Student: Which surface of the target does this minibinder cover?

Tutor: It lies along an exposed strand and the neighboring helices and loops of the allosteric (dimerisation) domain of a Sphingomonas protein annotated as 2-isopropylmalate synthase LeuA. None of these binders has been made or assayed; all structures and binding effects are predictions.

Student: The target sequence is: MRIDIRSPVRRDAWPVARIELEHPDRGRVTDIGKAPGAFDAAFVAASHILGVSPRLLSYNVRSGAPKEGEALPITIDVELEIDGATYTGSSSGADLVECSLEAWLDGIAKSGAGA

The 84-residue starting binder is: DPIVNFPLELKLRPRIDEEVILTEGIRVINEFKRKLPVTEWELSITPVTIDGIDYYRVYIRIRAEGVIYEGQTFILASDVKEVN

Computed backbone of the complex, before any changes:
């Protein structure tokens, strides 16, 4: 799975997210999303590729444990409802948008949806 | 560690998107980082329904100098624009 997110520097331009995923039936699939925010643009693209719309039950972001010589990473946890069941996704990284999408995708993978 | 509650105030506009809630929460954390040696922080955004009305509960927890600072606020979900 690869994620390429571009946020424009100009205030009047919409962010564009380019998402590349390995789809089990379609191979490597790339799609783009546009939205007023980079966060939403990334989720639009990923939702198009996977054909899923999980319900977000909770979203948490926190500082990770300090590491010697490194900037503090963030950890993101989400809770998703898919077909009446709850699944959690988690990811750690430096970029808020990328890490959030990875946590969301992690929860979807645990559910088996979009496979 | 002792817990100090603070009033969580977000600079939001009518008809905001979900990303603004997140960036304003991070701005509050960064204000603490400028004033205190923050060692840990947390931000939670949780959809909640109270008496049939949908909200986002925004919660911040910050640890600095052996003190835990906590604040929360509730934002009407109808004030937040989602993107399809």
């Amino acid at each position: 799975m690869r994620i390429d997110i571009r946020s424009p520097v100009r205030r009047d331009a919409w962010p564009v997210a380019r998402i590349e995923l390995e789809h089990p039936d379609r191979g490597r699939v790339t799609d783009i999303g546009k939205a007023p925010g980079a966060f939403d643009a990334a989720f639009v693209a990923a939702s198009h590729i996977l054909g899923v719309s999980p319900r977000l039950l909770s979203y948490n972001v926190r500082s990770g444990a300090p590491k010697e010589g490194e900037a503090l990473p963030i950890t993101i946890d989400v809770e998703l409802e898919i077909d009446g069941a709850t699944y959690t996704g988690s990811s750690s990284g430096a970029d808020l948008v990328e890490c959030s999408l990875e946590a969301w995708l992690d929860g979807i993978a645990k559910s088996g949806a979009g496979a | 560690d002792p817990i100090v509650n603070f009033p969580l105030e977000l600079k939001l506009r009518p008809r905001i998107d979900e990303e603004v809630i997140l960036t304003e929460g991070i701005r509050v954390i960064n204000e603490f980082k400028r004033k205190l040696p923050v060692t840990e922080w947390e931000l939670s955004i949780t959809p909640v329904t109270i008496d049939g009305i949908d909200y986002y509960r925004v919660y911040i927890r910050i640890r600095a100098e052996g003190v835990i600072y906590e604040g929360q606020t509730f934002i009407l979900a109808s004030d937040v624009k989602e993107v399809n």

What does the replacement E42N do in the binder's second strand?

Tutor: It is predicted to weaken binding. Glu42 hydrogen-bonds to the target's Asn60 and rests against its Arg62. With the shorter asparagine, the binder cannot be placed reliably, so there are no new contacts to explain the result. The start remains the running best.

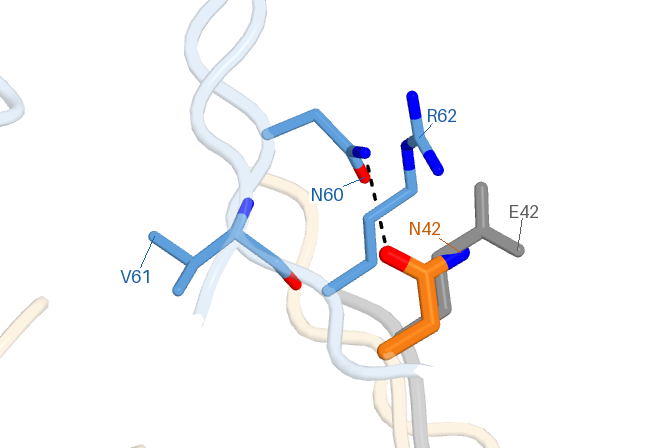
E42N beside target Asn60, Val61 and Arg62, with the old side chain gray, the new one orange and target residues blue. Each close-up shows one of several predicted models, with close polar atoms joined by dashes; the text goes by what most predictions agree on, which may be fewer bonds.

Student: What about E19G, in the first helix?

Tutor: This candidate is expected to be a stronger binder and becomes the running best. Glu19 touches target Gly37 and Phe39 and hydrogen-bonds to the backbone of Ala38 and Phe39. Gly19 instead bonds through its backbone to target Asp40, as binder Glu18 now does, while binder Asp17 gains a bond to Gly37. Removing an acidic side chain probably lets the helix's first turn settle against Asp40.

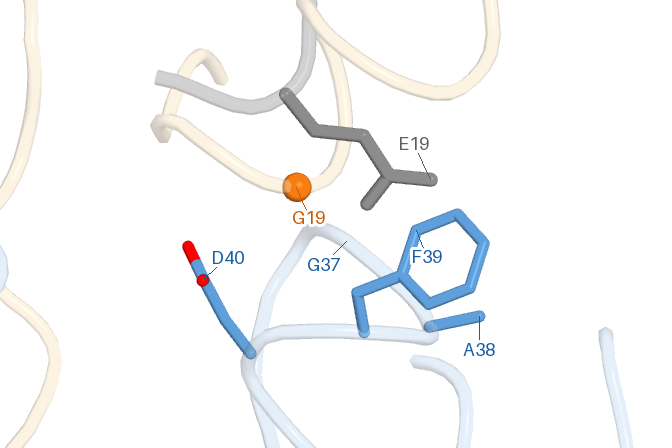
E19G with target Gly37, Ala38, Phe39 and Asp40.

Student: And L22I, further along that helix?

Tutor: It outperforms in silico by a wide margin and is carried forward. Both side chains sit against target Phe39 and Tyr59, so the contacts alone don't explain the gain. Isoleucine branches closer to the backbone and may fit this aromatic patch better.

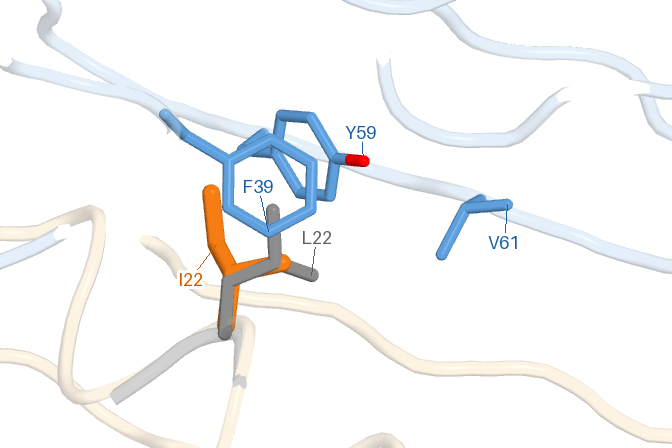
L22I near target Phe39, Tyr59 and Val61.

Student: How does the same replacement fare in the second strand, as L43I?

Tutor: The calculation disfavors it, so Leu43 stays. Both residues pair their backbone with target Val61, but isoleucine loses leucine's packing there. The binder shifts, gaining some contacts elsewhere but losing hydrogen bonds to target Gly37 and Asp40. Leucine's shape may help keep strand and helix seated together.

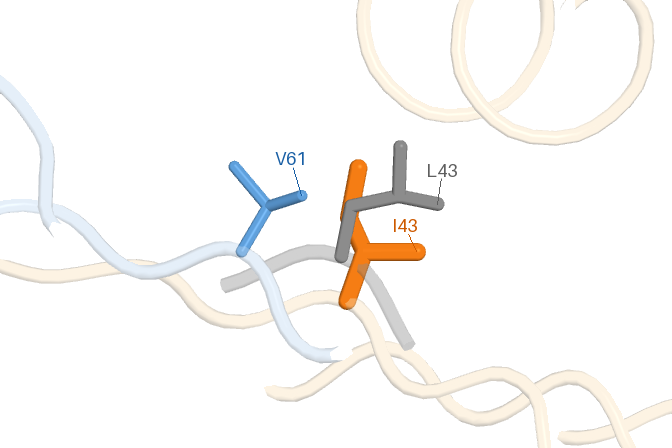
L43I next to target Val61.

Student: Suppose R15P, in the loop before the helix, comes with E18M.

Tutor: The pair is expected to enhance affinity, and both join the running best. Arg15 only grazes target Trp14 and Pro36, whereas Pro15 nestles against them. Met18 keeps the backbone bond to target Asp40 and the contact with target Leu56, while removing a negative charge near Asp40. Binder Arg13 loses a hydrogen bond to Pro36. Better packing, less repulsion or both could be responsible.

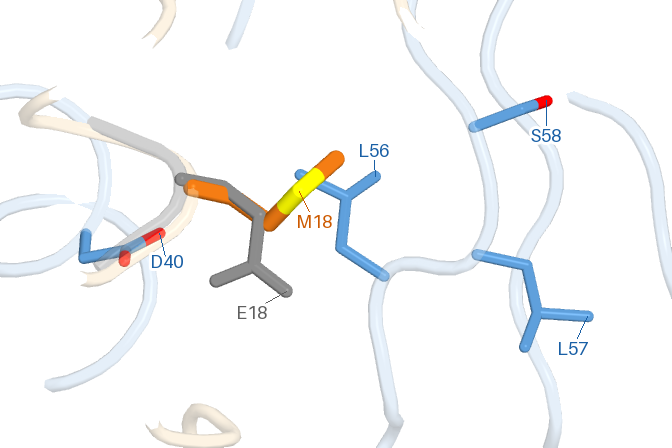
E18M with target Asp40, Leu56, Leu57 and Ser58.

Student: What happens with R13K and D17T, both in loop positions?

Tutor: Predicted binding hardly changes, and neither is kept. Lys13, like arginine, puts a positive charge near target Arg11. Thr17 replaces repulsion from target Asp40 with a hydrogen bond, but loses the bond to target Gly37. Binder Met18 also loses its Asp40 bond, and Pro15 its contact with target Trp14, so gains and losses may cancel.

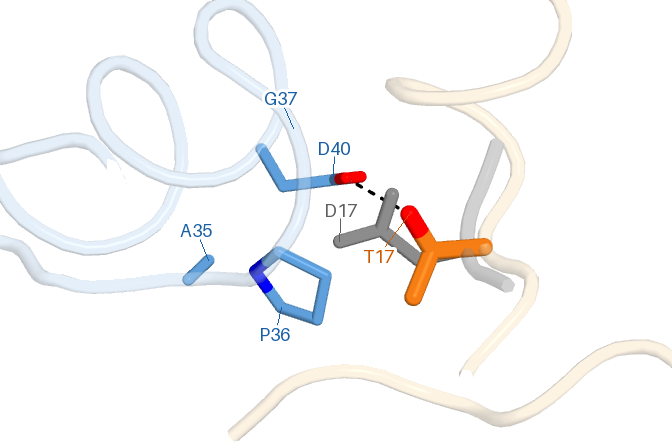
D17T among target Ala35, Pro36, Gly37 and Asp40.

Student: And P15R together with E82K, near the binder's end?

Tutor: This candidate underperforms in silico and is dropped. Arg15 touches target Trp14 but lacks proline's contact with target Pro36. Lys82 still lies against target Arg55, but a salt bridge becomes a meeting of positive charges. This pair alone cannot show which matters.

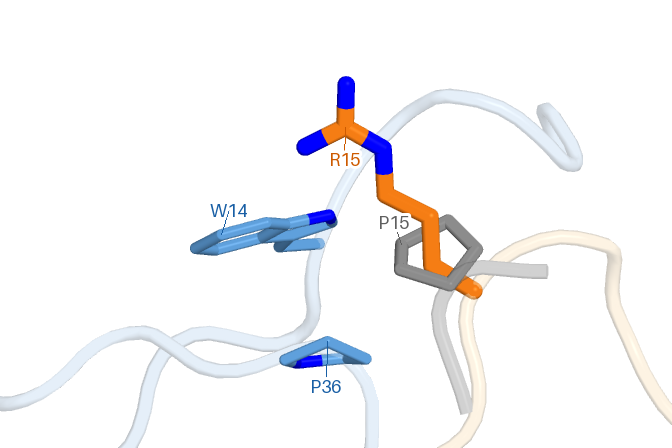
P15R beside target Trp14 and Pro36.

Student: What does L36I do?

Tutor: The calculation has no real preference, so Leu36 remains. Neither side chain at this loop position makes a lasting contact with the target.

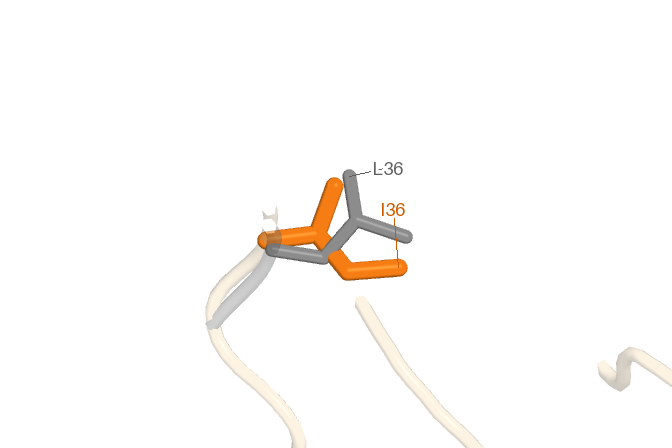
L36I, with no target residue near enough to draw.

Student: How about E42R with I45V in the second strand?

Tutor: Expected affinity stays about level, and the running best stands. Arg42 loses the hydrogen bond to target Asn60 and lies against target Arg62 despite their like charges. Binder Ser44 picks up a bond to Asn60, perhaps compensating. Val45 preserves isoleucine's backbone pairing with target Tyr59.

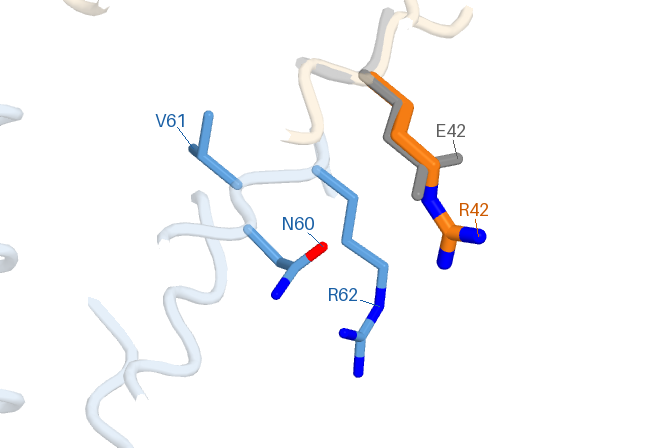
E42R with target Asn60, Val61 and Arg62.

Student: And T46S, along the same strand?

Tutor: It performs much the same in silico and is not adopted. Threonine and serine both merely brush target Ser58, so the extra methyl group seems to add little.

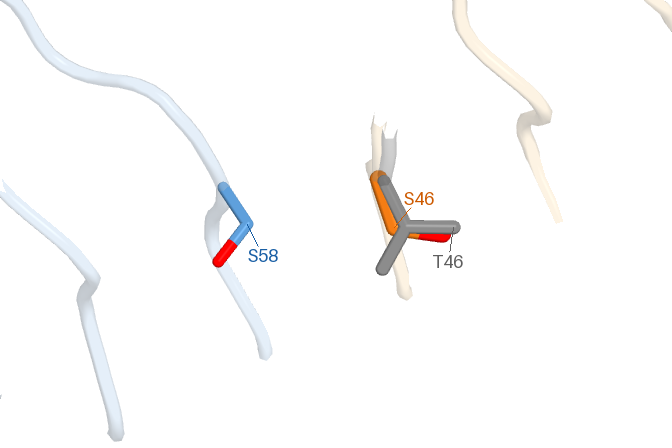
T46S near target Ser58.

Student: Back in the helix, what comes of I22F?

Tutor: The candidate is expected to be a weaker binder, so Ile22 stays. Phenylalanine keeps the contacts with target Phe39 and Tyr59 and also reaches target Val61 and Leu96, with further contacts appearing elsewhere. Those additions don't explain the loss. The ring may fit awkwardly, since touching more surface need not mean matching it better.

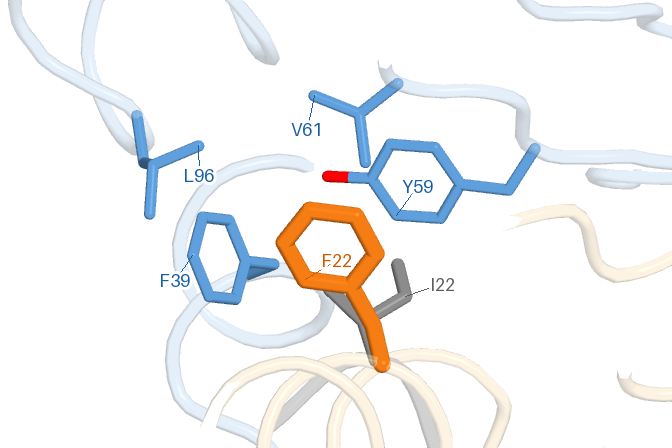
I22F among target Phe39, Tyr59, Val61 and Leu96.

Student: What about I45E in the strand, with K81L in the tail?

Tutor: Together they are predicted to weaken binding greatly and are discarded. The binder adopts a different pose, Glu45 loses the backbone pairing with target Tyr59, and Leu81 lacks lysine's faint touch on target Trp14. Glutamate is charged and suits strands less than isoleucine or valine, making it a plausible cause, though the two replacements are not separated.

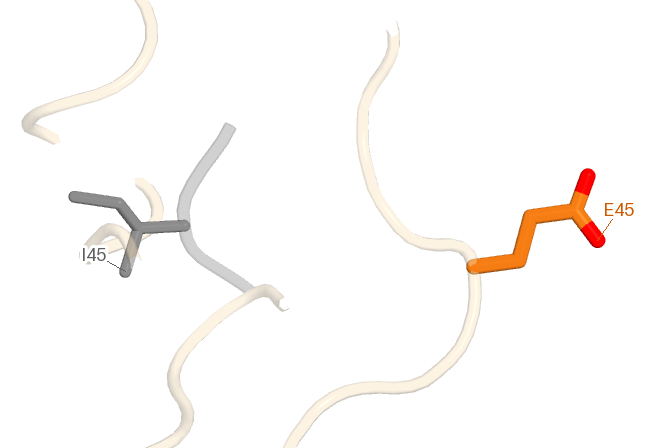
I45E, with the earlier binder overlaid on this candidate's pose and no target residue near enough to draw.

Student: How do P15A and D17R fare?

Tutor: They are expected to reduce affinity, leaving the running best unchanged. Ala15 lacks proline's hold on target Trp14 and Pro36. Arg17 still touches target Pro36 and Asp40, but the bond to target Gly37 disappears, as does binder Met18's bond to Asp40. A positive charge near Asp40 apparently cannot offset these combined losses.

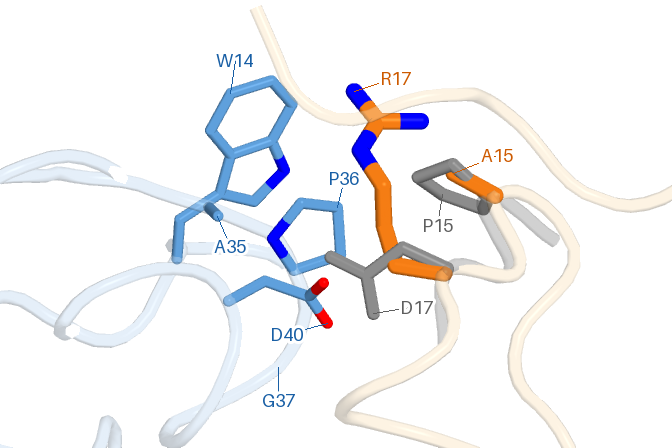
D17R and P15A with target Trp14, Ala35, Pro36, Gly37 and Asp40.

Student: What does E82R do alone?

Tutor: It makes little difference to predicted binding, and Glu82 is retained. Arginine gives up the salt bridge with target Arg55 but still rests against it. That bridge seems dispensable, which suggests that losing Pro15 hurts the earlier P15R and E82K pair, although lysine and arginine need not behave alike.

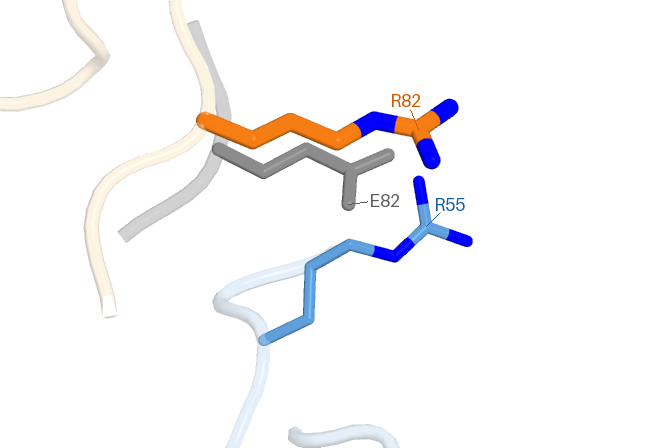
E82R beside target Arg55.

Student: And E42Q in the strand?

Tutor: It is neither favored nor disfavored by the calculation, so Glu42 stays. Glutamine keeps the contact with target Arg62, while the hydrogen bond to target Asn60 again passes to binder Ser44. Negative charge appears unnecessary here. Length may matter more, though the asparagine result comes from the starting design.

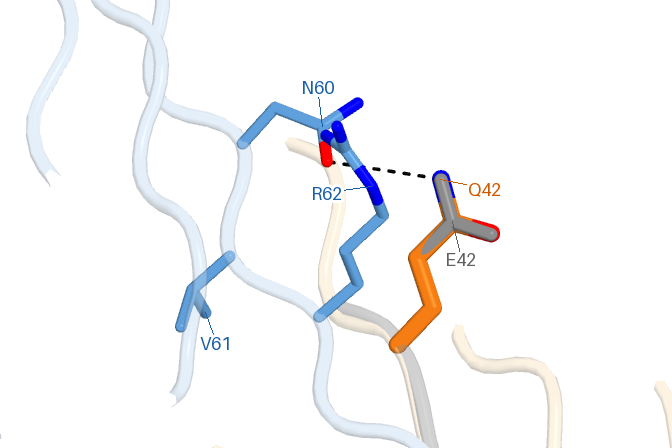
E42Q near target Asn60, Val61 and Arg62.

Student: What about its neighbor, W41Y?

Tutor: This candidate is expected to bind about as well, and Trp41 is kept. Tyrosine loses tryptophan's contacts with target Val61 and Ile74 but maintains the packing and backbone hydrogen bonds with target Ser63. Those may count for more than ring size.

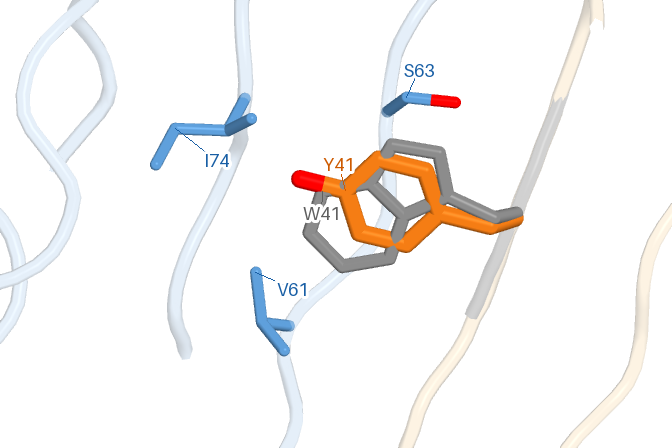
W41Y with target Val61, Ser63 and Ile74.

Student: Which design ranks highest overall?

Tutor: The one carrying R15P, E18M, E19G and L22I. It is expected to be a far stronger binder than the start, and its interface is modelled with confidence.

Its sequence is: DPIVNFPLELKLRPPIDMGVIITEGIRVINEFKRKLPVTEWELSITPVTIDGIDYYRVYIRIRAEGVIYEGQTFILASDVKEVN

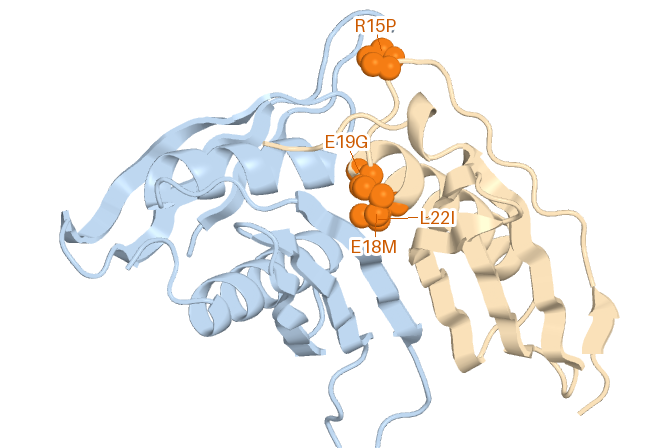
The whole final complex, with the target pale blue, the binder pale orange and side chains that differ from the start as orange spheres.

Student: So what does this target want from a binder?

Tutor: The predictions favor a paired strand beside a closely seated helix. Binder positions 41, 43 and 45 bond through their backbones to target Ser63, Val61 and Tyr59. Tryptophan or tyrosine serves at 41, leucine is preferred to isoleucine at 43, and isoleucine or valine appears to suit 45.

In the helix, they favor glycine over glutamate at 19, with the backbone at 18 and 19 bonding to target Asp40, and isoleucine at 22 against target Phe39 and Tyr59. Binder Pro15, against target Trp14 and Pro36, and Met18, against target Leu56, are favored as a pair. Charge at binder positions 42 and 82 seems to matter little.

The predictions advise against phenylalanine at 22, the short asparagine at 42, the combinations that remove Pro15, and especially glutamate at 45 together with leucine at 81. Overall, they favor backbone hydrogen bonds and well-fitted nonpolar side chains over added bulk or charge pairing.